The starting design is a 69-residue minibinder that rests mainly by its third helix on holo-[acyl-carrier-protein] synthase from Gammaproteobacteria. All structures and binding changes described here are computed predictions, not laboratory measurements.

Target sequence: MNVYGIGTDMVQISRIRDLFEKYGERFTQRILSASEQIAFKQHNEAIAYLAKRFAGKEAVAKALGTGIGSHLAFTQISITNQANGKPVVSLLGEAKQYFHSMEVGEIMISLSDEKEYALAFVVALKQ

Starting design: GRRERRRAARKIARELLRKMKAAGLSRAQRRDGFRRFYAAFAAAGESDDPELDALVAKLSVLSFFGILR

This is the structural model for those sequences.
């Protein structure tokens, strides 16, 4: 199985908290997909959830080689959890079609948080 | 509106340039960073808070290049 790319990211949870306190749902709507917004509203550790999604999506963008931009918006990356808690990455809308055409296959992710930081590691595989 | 959106983007872009130069990014990297900033800002679509859109775009660029802490 060939690797398409890898990405890592780390973000200070306090910076995410500050943006959420200042902008509220305007901030989360800029970052989270529709399903993630539902999960965010129900999550016991909402700010940590949001920080992990931000770091995770930045790591996905790095692994795909483009960053967040015209081919990939934050809201076009969906990170959901399986019943066992394992995170799963899906690309949505035009981003899905674009990166499929670039021969990107499965996108694997690992997420973690500590008191101060959210951490993400991503491996994108070729088809 | 659109005029305020452009003004906010230009102000934030200048701040982004200063941060990238201070972090030691090359001219090519800074040019790529500007390209990413404006693409991310445009991809945010029409919102009623263009300053927030510009800040999120800047945050994305700084994180992508590993400048954000």
């Amino acid at each position: 199985m060939n690797v398409y790319g890898i990405g890592t990211d780390m973000v200070q949870i306090s910076r995410i908290r500050d943006l959420f306190e200042k902008y509220g749902e305007r901030f989360t709507q800029r970052i989270l997909s529709a399903s993630e917004q539902i999960a965010f509203k129900q999550h016991n550790e909402a700010i940590a959830y949001l920080a992990k999604r931000f770091a995770g999506k930045e790591a996905v963008a790095k692994a795909l080689g483009t960053g967040i931009g015209s081919h990939l918006a934050f809201t076009q990356i969906s990170i959901t959890n399986q019943a066992n808690g394992k995170p799963v990455v899906s690309l949505l809308g035009e981003a899905k079609q674009y990166f499929h055409s670039m021969e990107v296959g499965e996108i694997m992710i690992s997420l973690s948080d500590e008191k101060e930081y959210a951490l993400a590691f991503v491996v994108a595989l070729k088809q | 509106g659109r005029r305020e959106r452009r003004r906010a983007a230009r102000k934030i872009a200048r701040e982004l340039l200063r941060k990238m130069k201070a972090a030691g990014l090359s001219r090519a990297q800074r040019r790529d960073g500007f390209r990413r900033f404006y693409a991310a800002f445009a991809a945010a679509g029409e919102s009623d808070d263009p300053e927030l859109d510009a800040l999120v775009a800047k945050l994305s660029v700084l994180s992508f290049f590993g400048i954000l802490r």

Along helix 3, binder L52, L55, V56 and L59 cover an aromatic patch formed by the target's Y23, F27, F54 and F74. Further on, binder S60 and S63 make hydrogen bonds within a charged cluster, target D9, E58 and K62. Helix 2 lies beside the target loop bearing T66 and I68. This design is the current lead at the outset, and each round mutates whichever binder holds that place.

## Round 1: D49F

D49F is predicted to bind far worse. The binder's loop aspartate forms a salt bridge with target R26, which phenylalanine cannot supply, and the variant has no reliable placement on the target. The lost charge pairing is a likely cause.

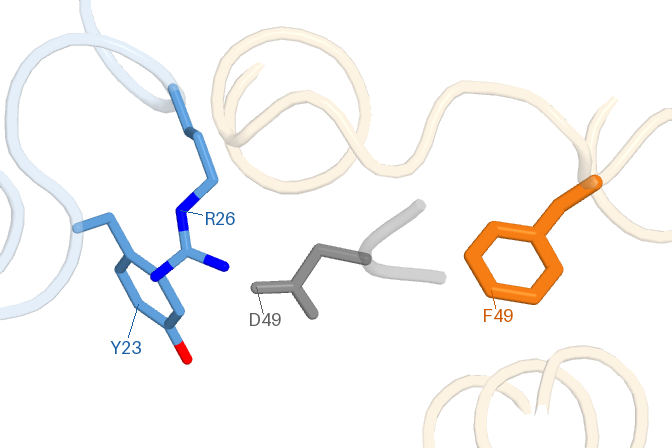
D49F overlaid on the lead's pose, with the old side chain gray, the new one orange, and target Y23 and R26 blue. Dashes in these pictures mark polar contacts in a single prediction; the description keeps to bonds found in a majority of the models.

## Round 2: A40L+F64S+R69K

A40L+F64S+R69K ranks far worse, leaving the binding mode uncertain. In the lead, binder A40 sits against target I68, binder F64 covers target K62 and G67, and binder R69 grazes target Q12 and R15. Leucine may crowd the interface and serine gives up an aromatic surface, but their effects cannot be separated.

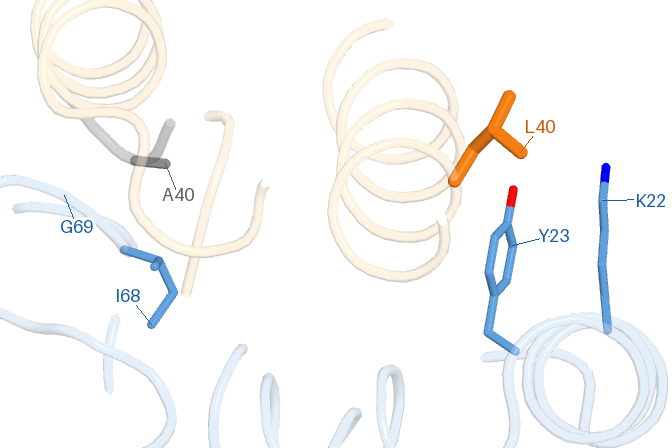
A40L overlaid on the lead's pose, with target K22, Y23, I68 and G69.

## Round 3: S60N

S60N is expected to hurt greatly. Binder S60 hydrogen-bonds to target E58 while lying against target F74. Asparagine can also donate hydrogen bonds, yet no convincing complex emerges, suggesting that this spot depends on serine's size or geometry.

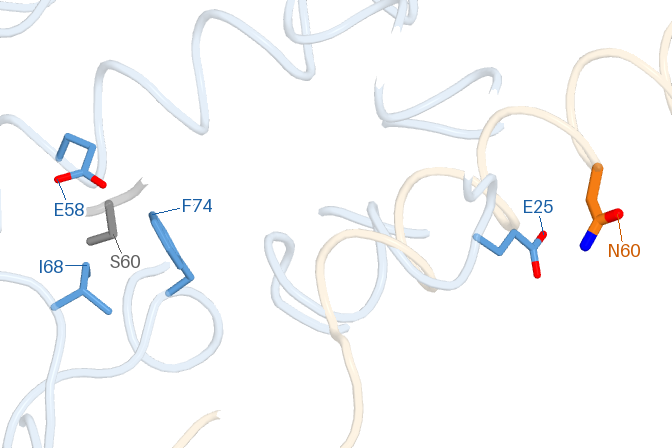
S60N superimposed on the lead's pose, with target E58, I68 and F74.

## Round 4: A44S+L68V

A44S+L68V is predicted to diminish binding sharply. Binder A44 only brushes target R30, whereas binder L68 rests on target R15. Valine may be too short to keep that contact, but without a dependable pose the size of the loss is unexplained.

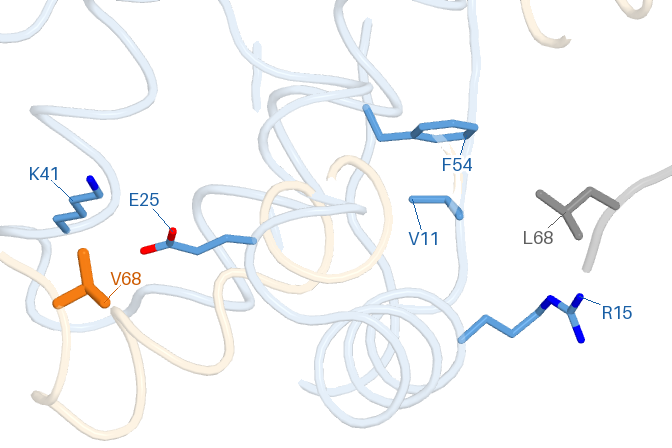
L68V overlaid on the lead's pose, with target V11, R15 and F54.

## Round 5: L55F+V56F+S63R

The combination L55F+V56F+S63R ranks far worse. The binder shifts: its residue 55 trades target Y23 for L19, and its residue 56 adds target R30 and I31 to F27 and F74. Binder R63 forms a salt bridge with target E58 but gives up serine's hydrogen bonds to target D9 and K62.

Binder R36 and S60 also lose their hydrogen bonds, while target K22 gains both a salt bridge to binder E51 and a like-charged neighbor in binder K11. The new contacts apparently fail to repay the disrupted polar network.

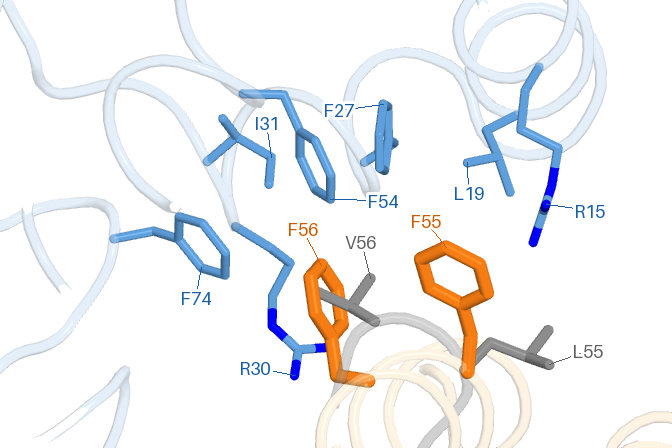
V56F and L55F with target L19, F27, R30, I31 and F74.

## Round 6: A40K+A44K+L59F

A40K+A44K+L59F is predicted to be very harmful. Lysines replace alanines beside the target's hydrophobic I68 and positive R30, and a ring replaces the leucine against target F54. No clear pose results, so crowding and charge repulsion both remain possible.

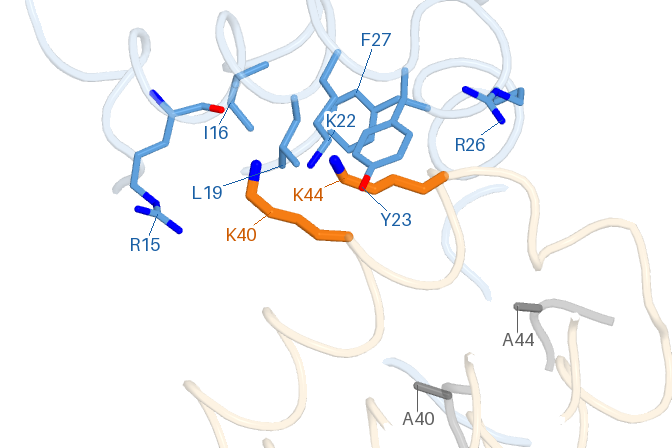
A40K and A44K overlaid on the lead's pose, with target L19, K22, Y23, R26 and F27.

## Round 7: L55F+S60L+R69K

With L55F+S60L+R69K, the design is predicted to bind much worse. Leucine cannot make serine's hydrogen bond to target E58, which may contribute to the uncertain docking. However, the binder side chain against target Y23 grows at the same time, and the terminal arginine changes too.

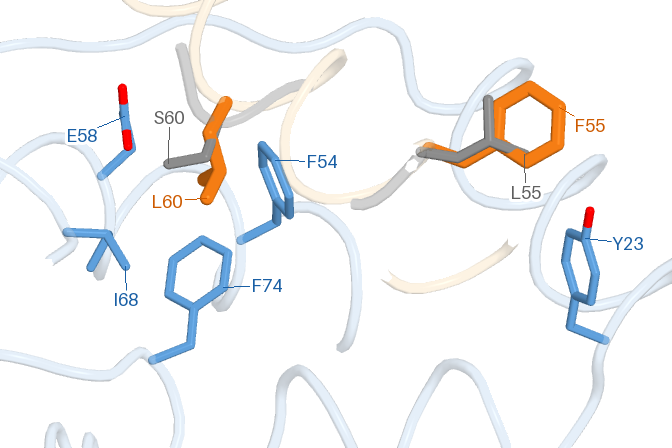
S60L and L55F with target Y23, F54, E58 and F74.

## Round 8: D49W

D49W is expected to hurt severely. Like phenylalanine, tryptophan removes the charge that pairs with target R26 and leaves no trustworthy pose. Both results suggest a preference for an acid here, although both also add bulk.

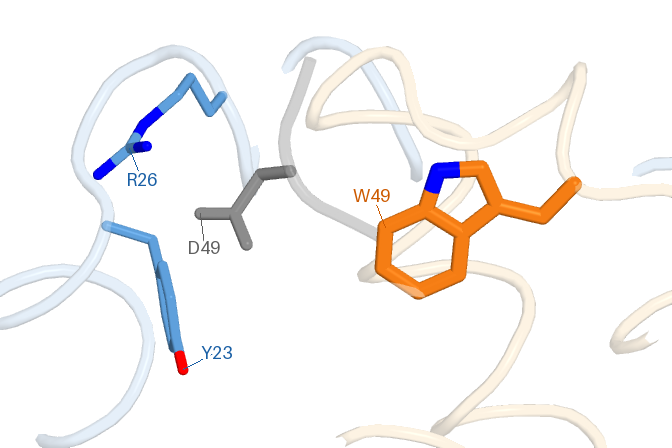
D49W superimposed on the lead's pose, with target Y23 and R26.

## Round 9: A39E+L68V

A39E+L68V ranks far below the current lead. Glutamate brings charge to a position skimming target G69 and S70, and valine shortens the side chain on target R15. Both variants carrying L68V lack a settled pose, but neither isolates it.

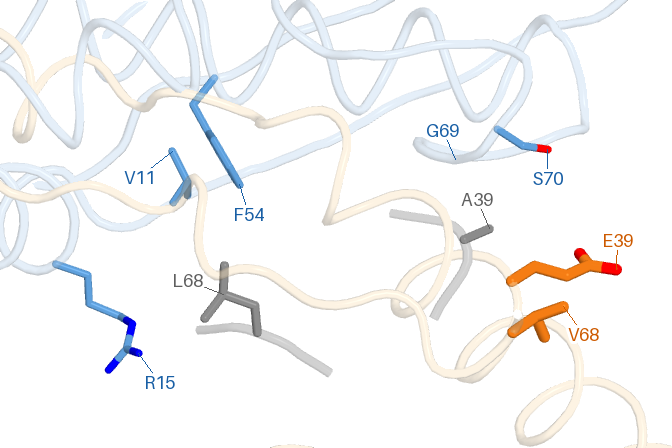
L68V and A39E overlaid on the lead's pose, with target R15, F54, G69 and S70.

## Round 10: R36Y+S63L

R36Y+S63L is predicted to diminish binding greatly. Binder R36 hydrogen-bonds to the backbone of target T66, and binder S63 to target D9. The variant cannot be placed reliably, perhaps because leucine brings a nonpolar group into the charged cluster, though the tyrosine may contribute.

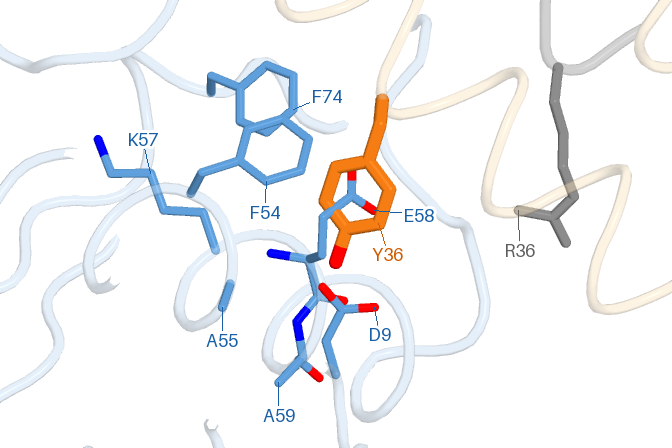
R36Y overlaid on the lead's pose, with target D9, F54, E58 and F74.

## Round 11: L59F

On its own, L59F is predicted to be highly harmful. Binder L59 lies against target F54, and a rigid ring may not fit where leucine does. The loss of a well-defined pose suggests that this mutation could have been enough to account for round 6.

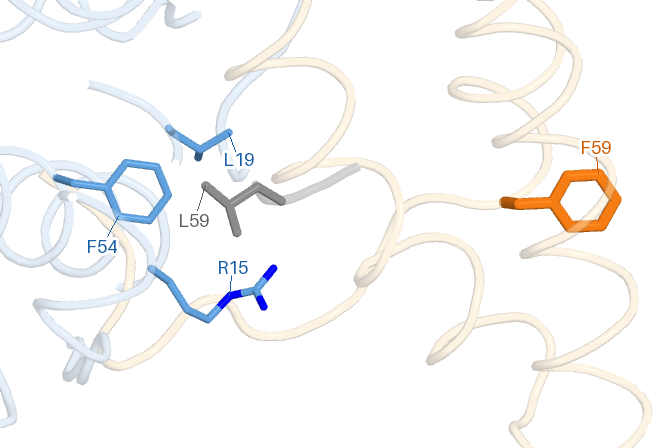
L59F superimposed on the lead's pose, with target R15, L19 and F54.

## Round 12: A39H

A39H ranks far worse, with no dependable binding mode. Alanine's faint contact with target G69 and S70 does little to explain this. There may be little room beside the loop, which would also fit the A39E variant.

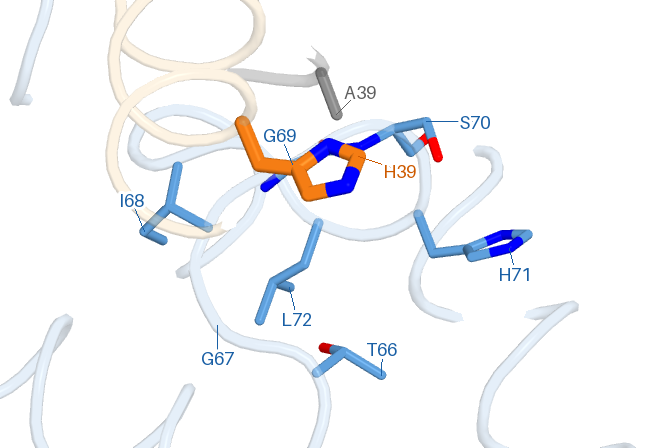
A39H overlaid on the lead's pose, with the target loop from T66 to L72.

## Round 13: A43T

A43T is predicted to bind far better and becomes the current lead. Where alanine scarcely reaches target G69, threonine nestles against both G69 and A73, so its short branch plausibly fills a gap beside the loop.

Elsewhere, target R30 gains a salt bridge with binder D48 and contact with binder L52, and binder L55 reaches target L19. The binder loses the hydrogen bond from its R36 to target T66, the one from its S63 backbone to target K62, and its F64 contact with target G67. The benefit may therefore reflect a wider resettling.

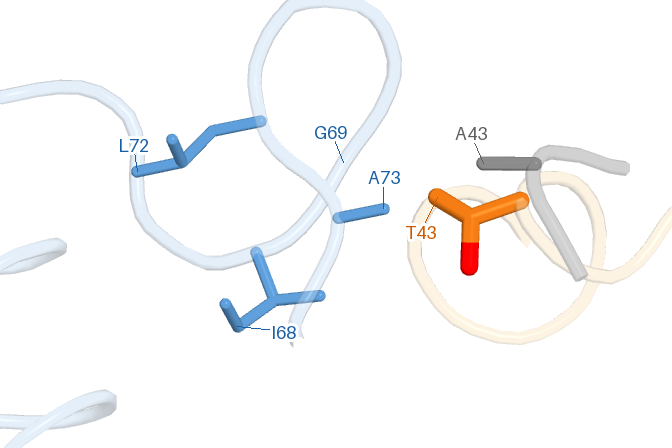
A43T with target I68, G69, L72 and A73.

## Round 14: A44F+V56I+R69Q

A44F+V56I+R69Q is predicted to boost binding, and all three mutations join A43T in the current lead. Binder F44 lies against target R30, where alanine had no lasting contact. Binder I56 keeps target F27 and F74 and extends to R30 and I31. Binder Q69 retains a backbone hydrogen bond to target R15 and adds packing and a side-chain hydrogen bond.

Each is chemically reasonable: rings suit arginine, isoleucine adds nonpolar surface, and glutamine removes a like charge. None can be credited alone. Binder R36 and S63 also recover their lost hydrogen bonds and binder A40 settles on target I68, while binder L55 leaves target Y23 and binder F64 leaves target K62.

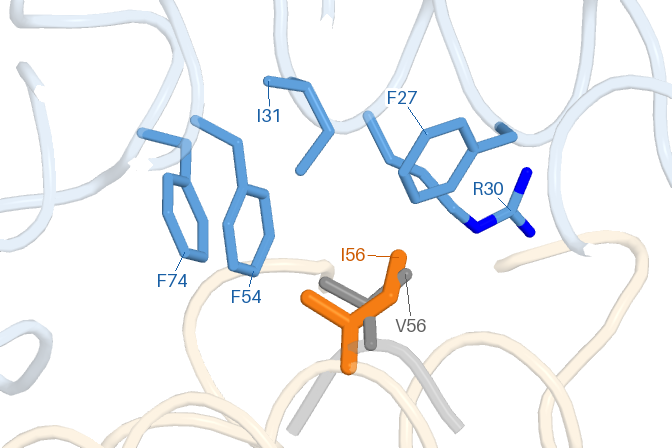
V56I with target F27, R30, I31, F54 and F74.

## Round 15: F44H+L59F

F44H+L59F is expected to hurt badly. Histidine offers target R30 a smaller, more polar ring, and phenylalanine replaces a leucine that now touches target R15. No reliable pose remains. Given round 11, L59F is the likelier cause, and histidine's own effect is unknown.

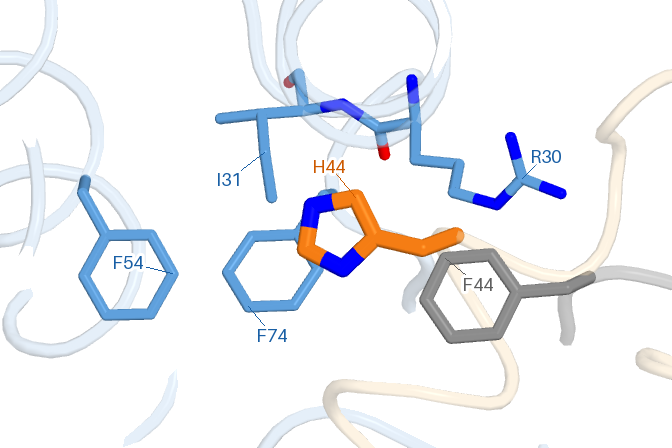
F44H overlaid on the lead's pose, with target R30, I31, F54 and F74.

## Round 16: R36Y+L52I+Q69E

R36Y+L52I+Q69E ranks worse than the current lead. Binder Y36 lacks arginine's hydrogen bond to target T66, and binder I52 loses target R26 while keeping Y23, F27 and R30. Despite its complementary charge, binder E69 holds target R15 only through a backbone hydrogen bond. Binder D48 also loses its salt bridges to target R26 and R30. These scattered losses seem to outweigh gains such as binder L55 returning to target Y23.

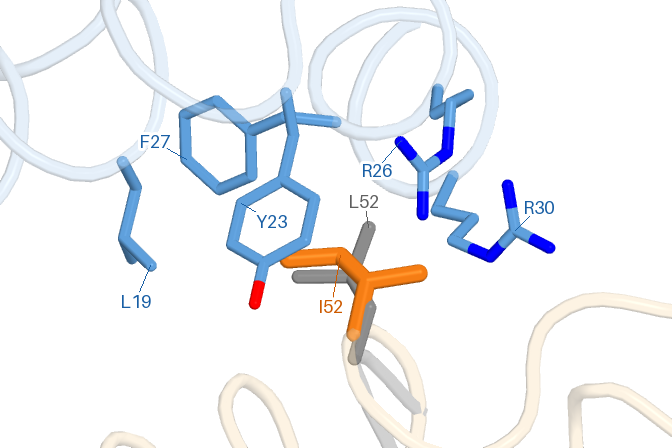
L52I with target L19, Y23, R26, F27 and R30.

## Round 17: A40H+S63E

A40H+S63E is predicted to bind far worse. Histidine adds bulk against target I68, and glutamate replaces a serine that hydrogen-bonds to target D9 and K62. Repulsion from target D9 and E58 is plausible, but the pose is unresolved and neither mutation is tested alone.

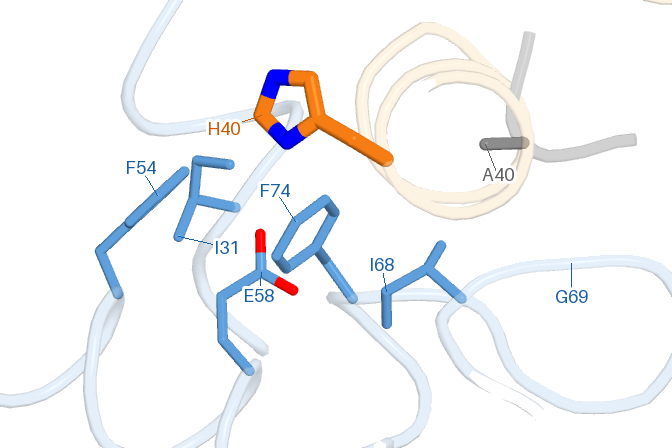
A40H superimposed on the lead's pose, with target E58, I68, G69 and F74.

## Round 18: K58M+F64W

K58M+F64W is predicted to be helpful, and both mutations are kept. Binder F64 touches only target G67 in the lead, whereas tryptophan spreads over target K62, G65, T66 and G67. Its broad face probably suits the exposed backbone of this glycine-rich loop. Binder residue 58 makes no persistent target contact before or after, though an indirect contribution remains possible.

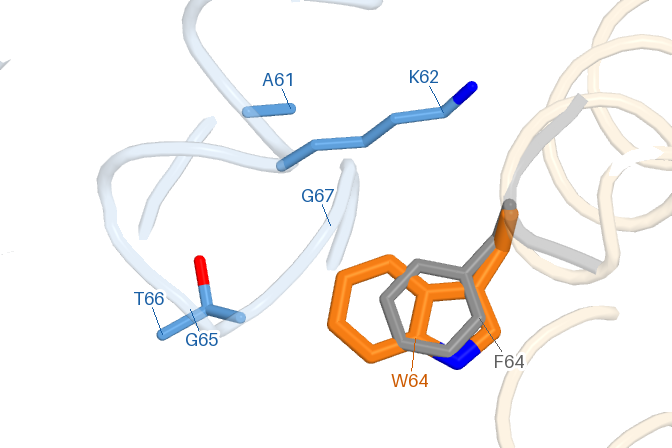
F64W with target A61, K62, G65, T66 and G67.

## What the target favors

The best design of the series carries A43T+A44F+V56I+K58M+F64W+R69Q. It ranks far better than the start, and its interface is predicted with confidence.

Final design: GRRERRRAARKIARELLRKMKAAGLSRAQRRDGFRRFYAAFATFGESDDPELDALIAMLSVLSWFGILQ

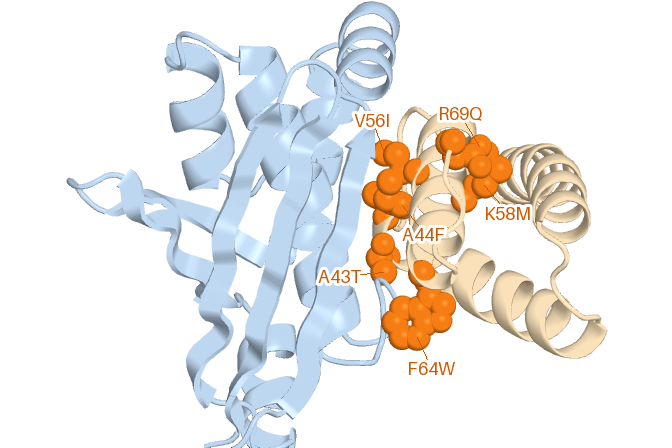
The final complex, with the target pale blue, the binder pale orange, and side chains that differ from the start as orange spheres.

The predictions favor aliphatic side chains on the target's aromatic patch: binder L52 on target Y23 and F27, binder I56 on target F27, I31 and F74, and binder L59 on target F54. Beside this core, they favor small hydroxyl groups at binder positions 60 and 63, facing target D9, E58 and K62. The target's R26 and R30 are met by acids, binder D48, D49 and D53, with binder S47 and the ring of binder F44 also engaging R30.

Along the target's glycine-rich loop, the preferred binder has a hydrogen-bonding arginine at 36, alanines at 39 and 40, threonine at 43 and tryptophan at 64. Its terminal glutamine lies against target R15. Of the retained mutations, only A43T has its predicted benefit shown in isolation.

The clearest things to avoid in the binder, each predicted to be very harmful alone, are phenylalanine or tryptophan at 49, phenylalanine at 59, asparagine at 60 and histidine at 39. Larger residues at 40 or 63 and valine at 68 also appear disfavored, although that evidence comes only from combined mutations.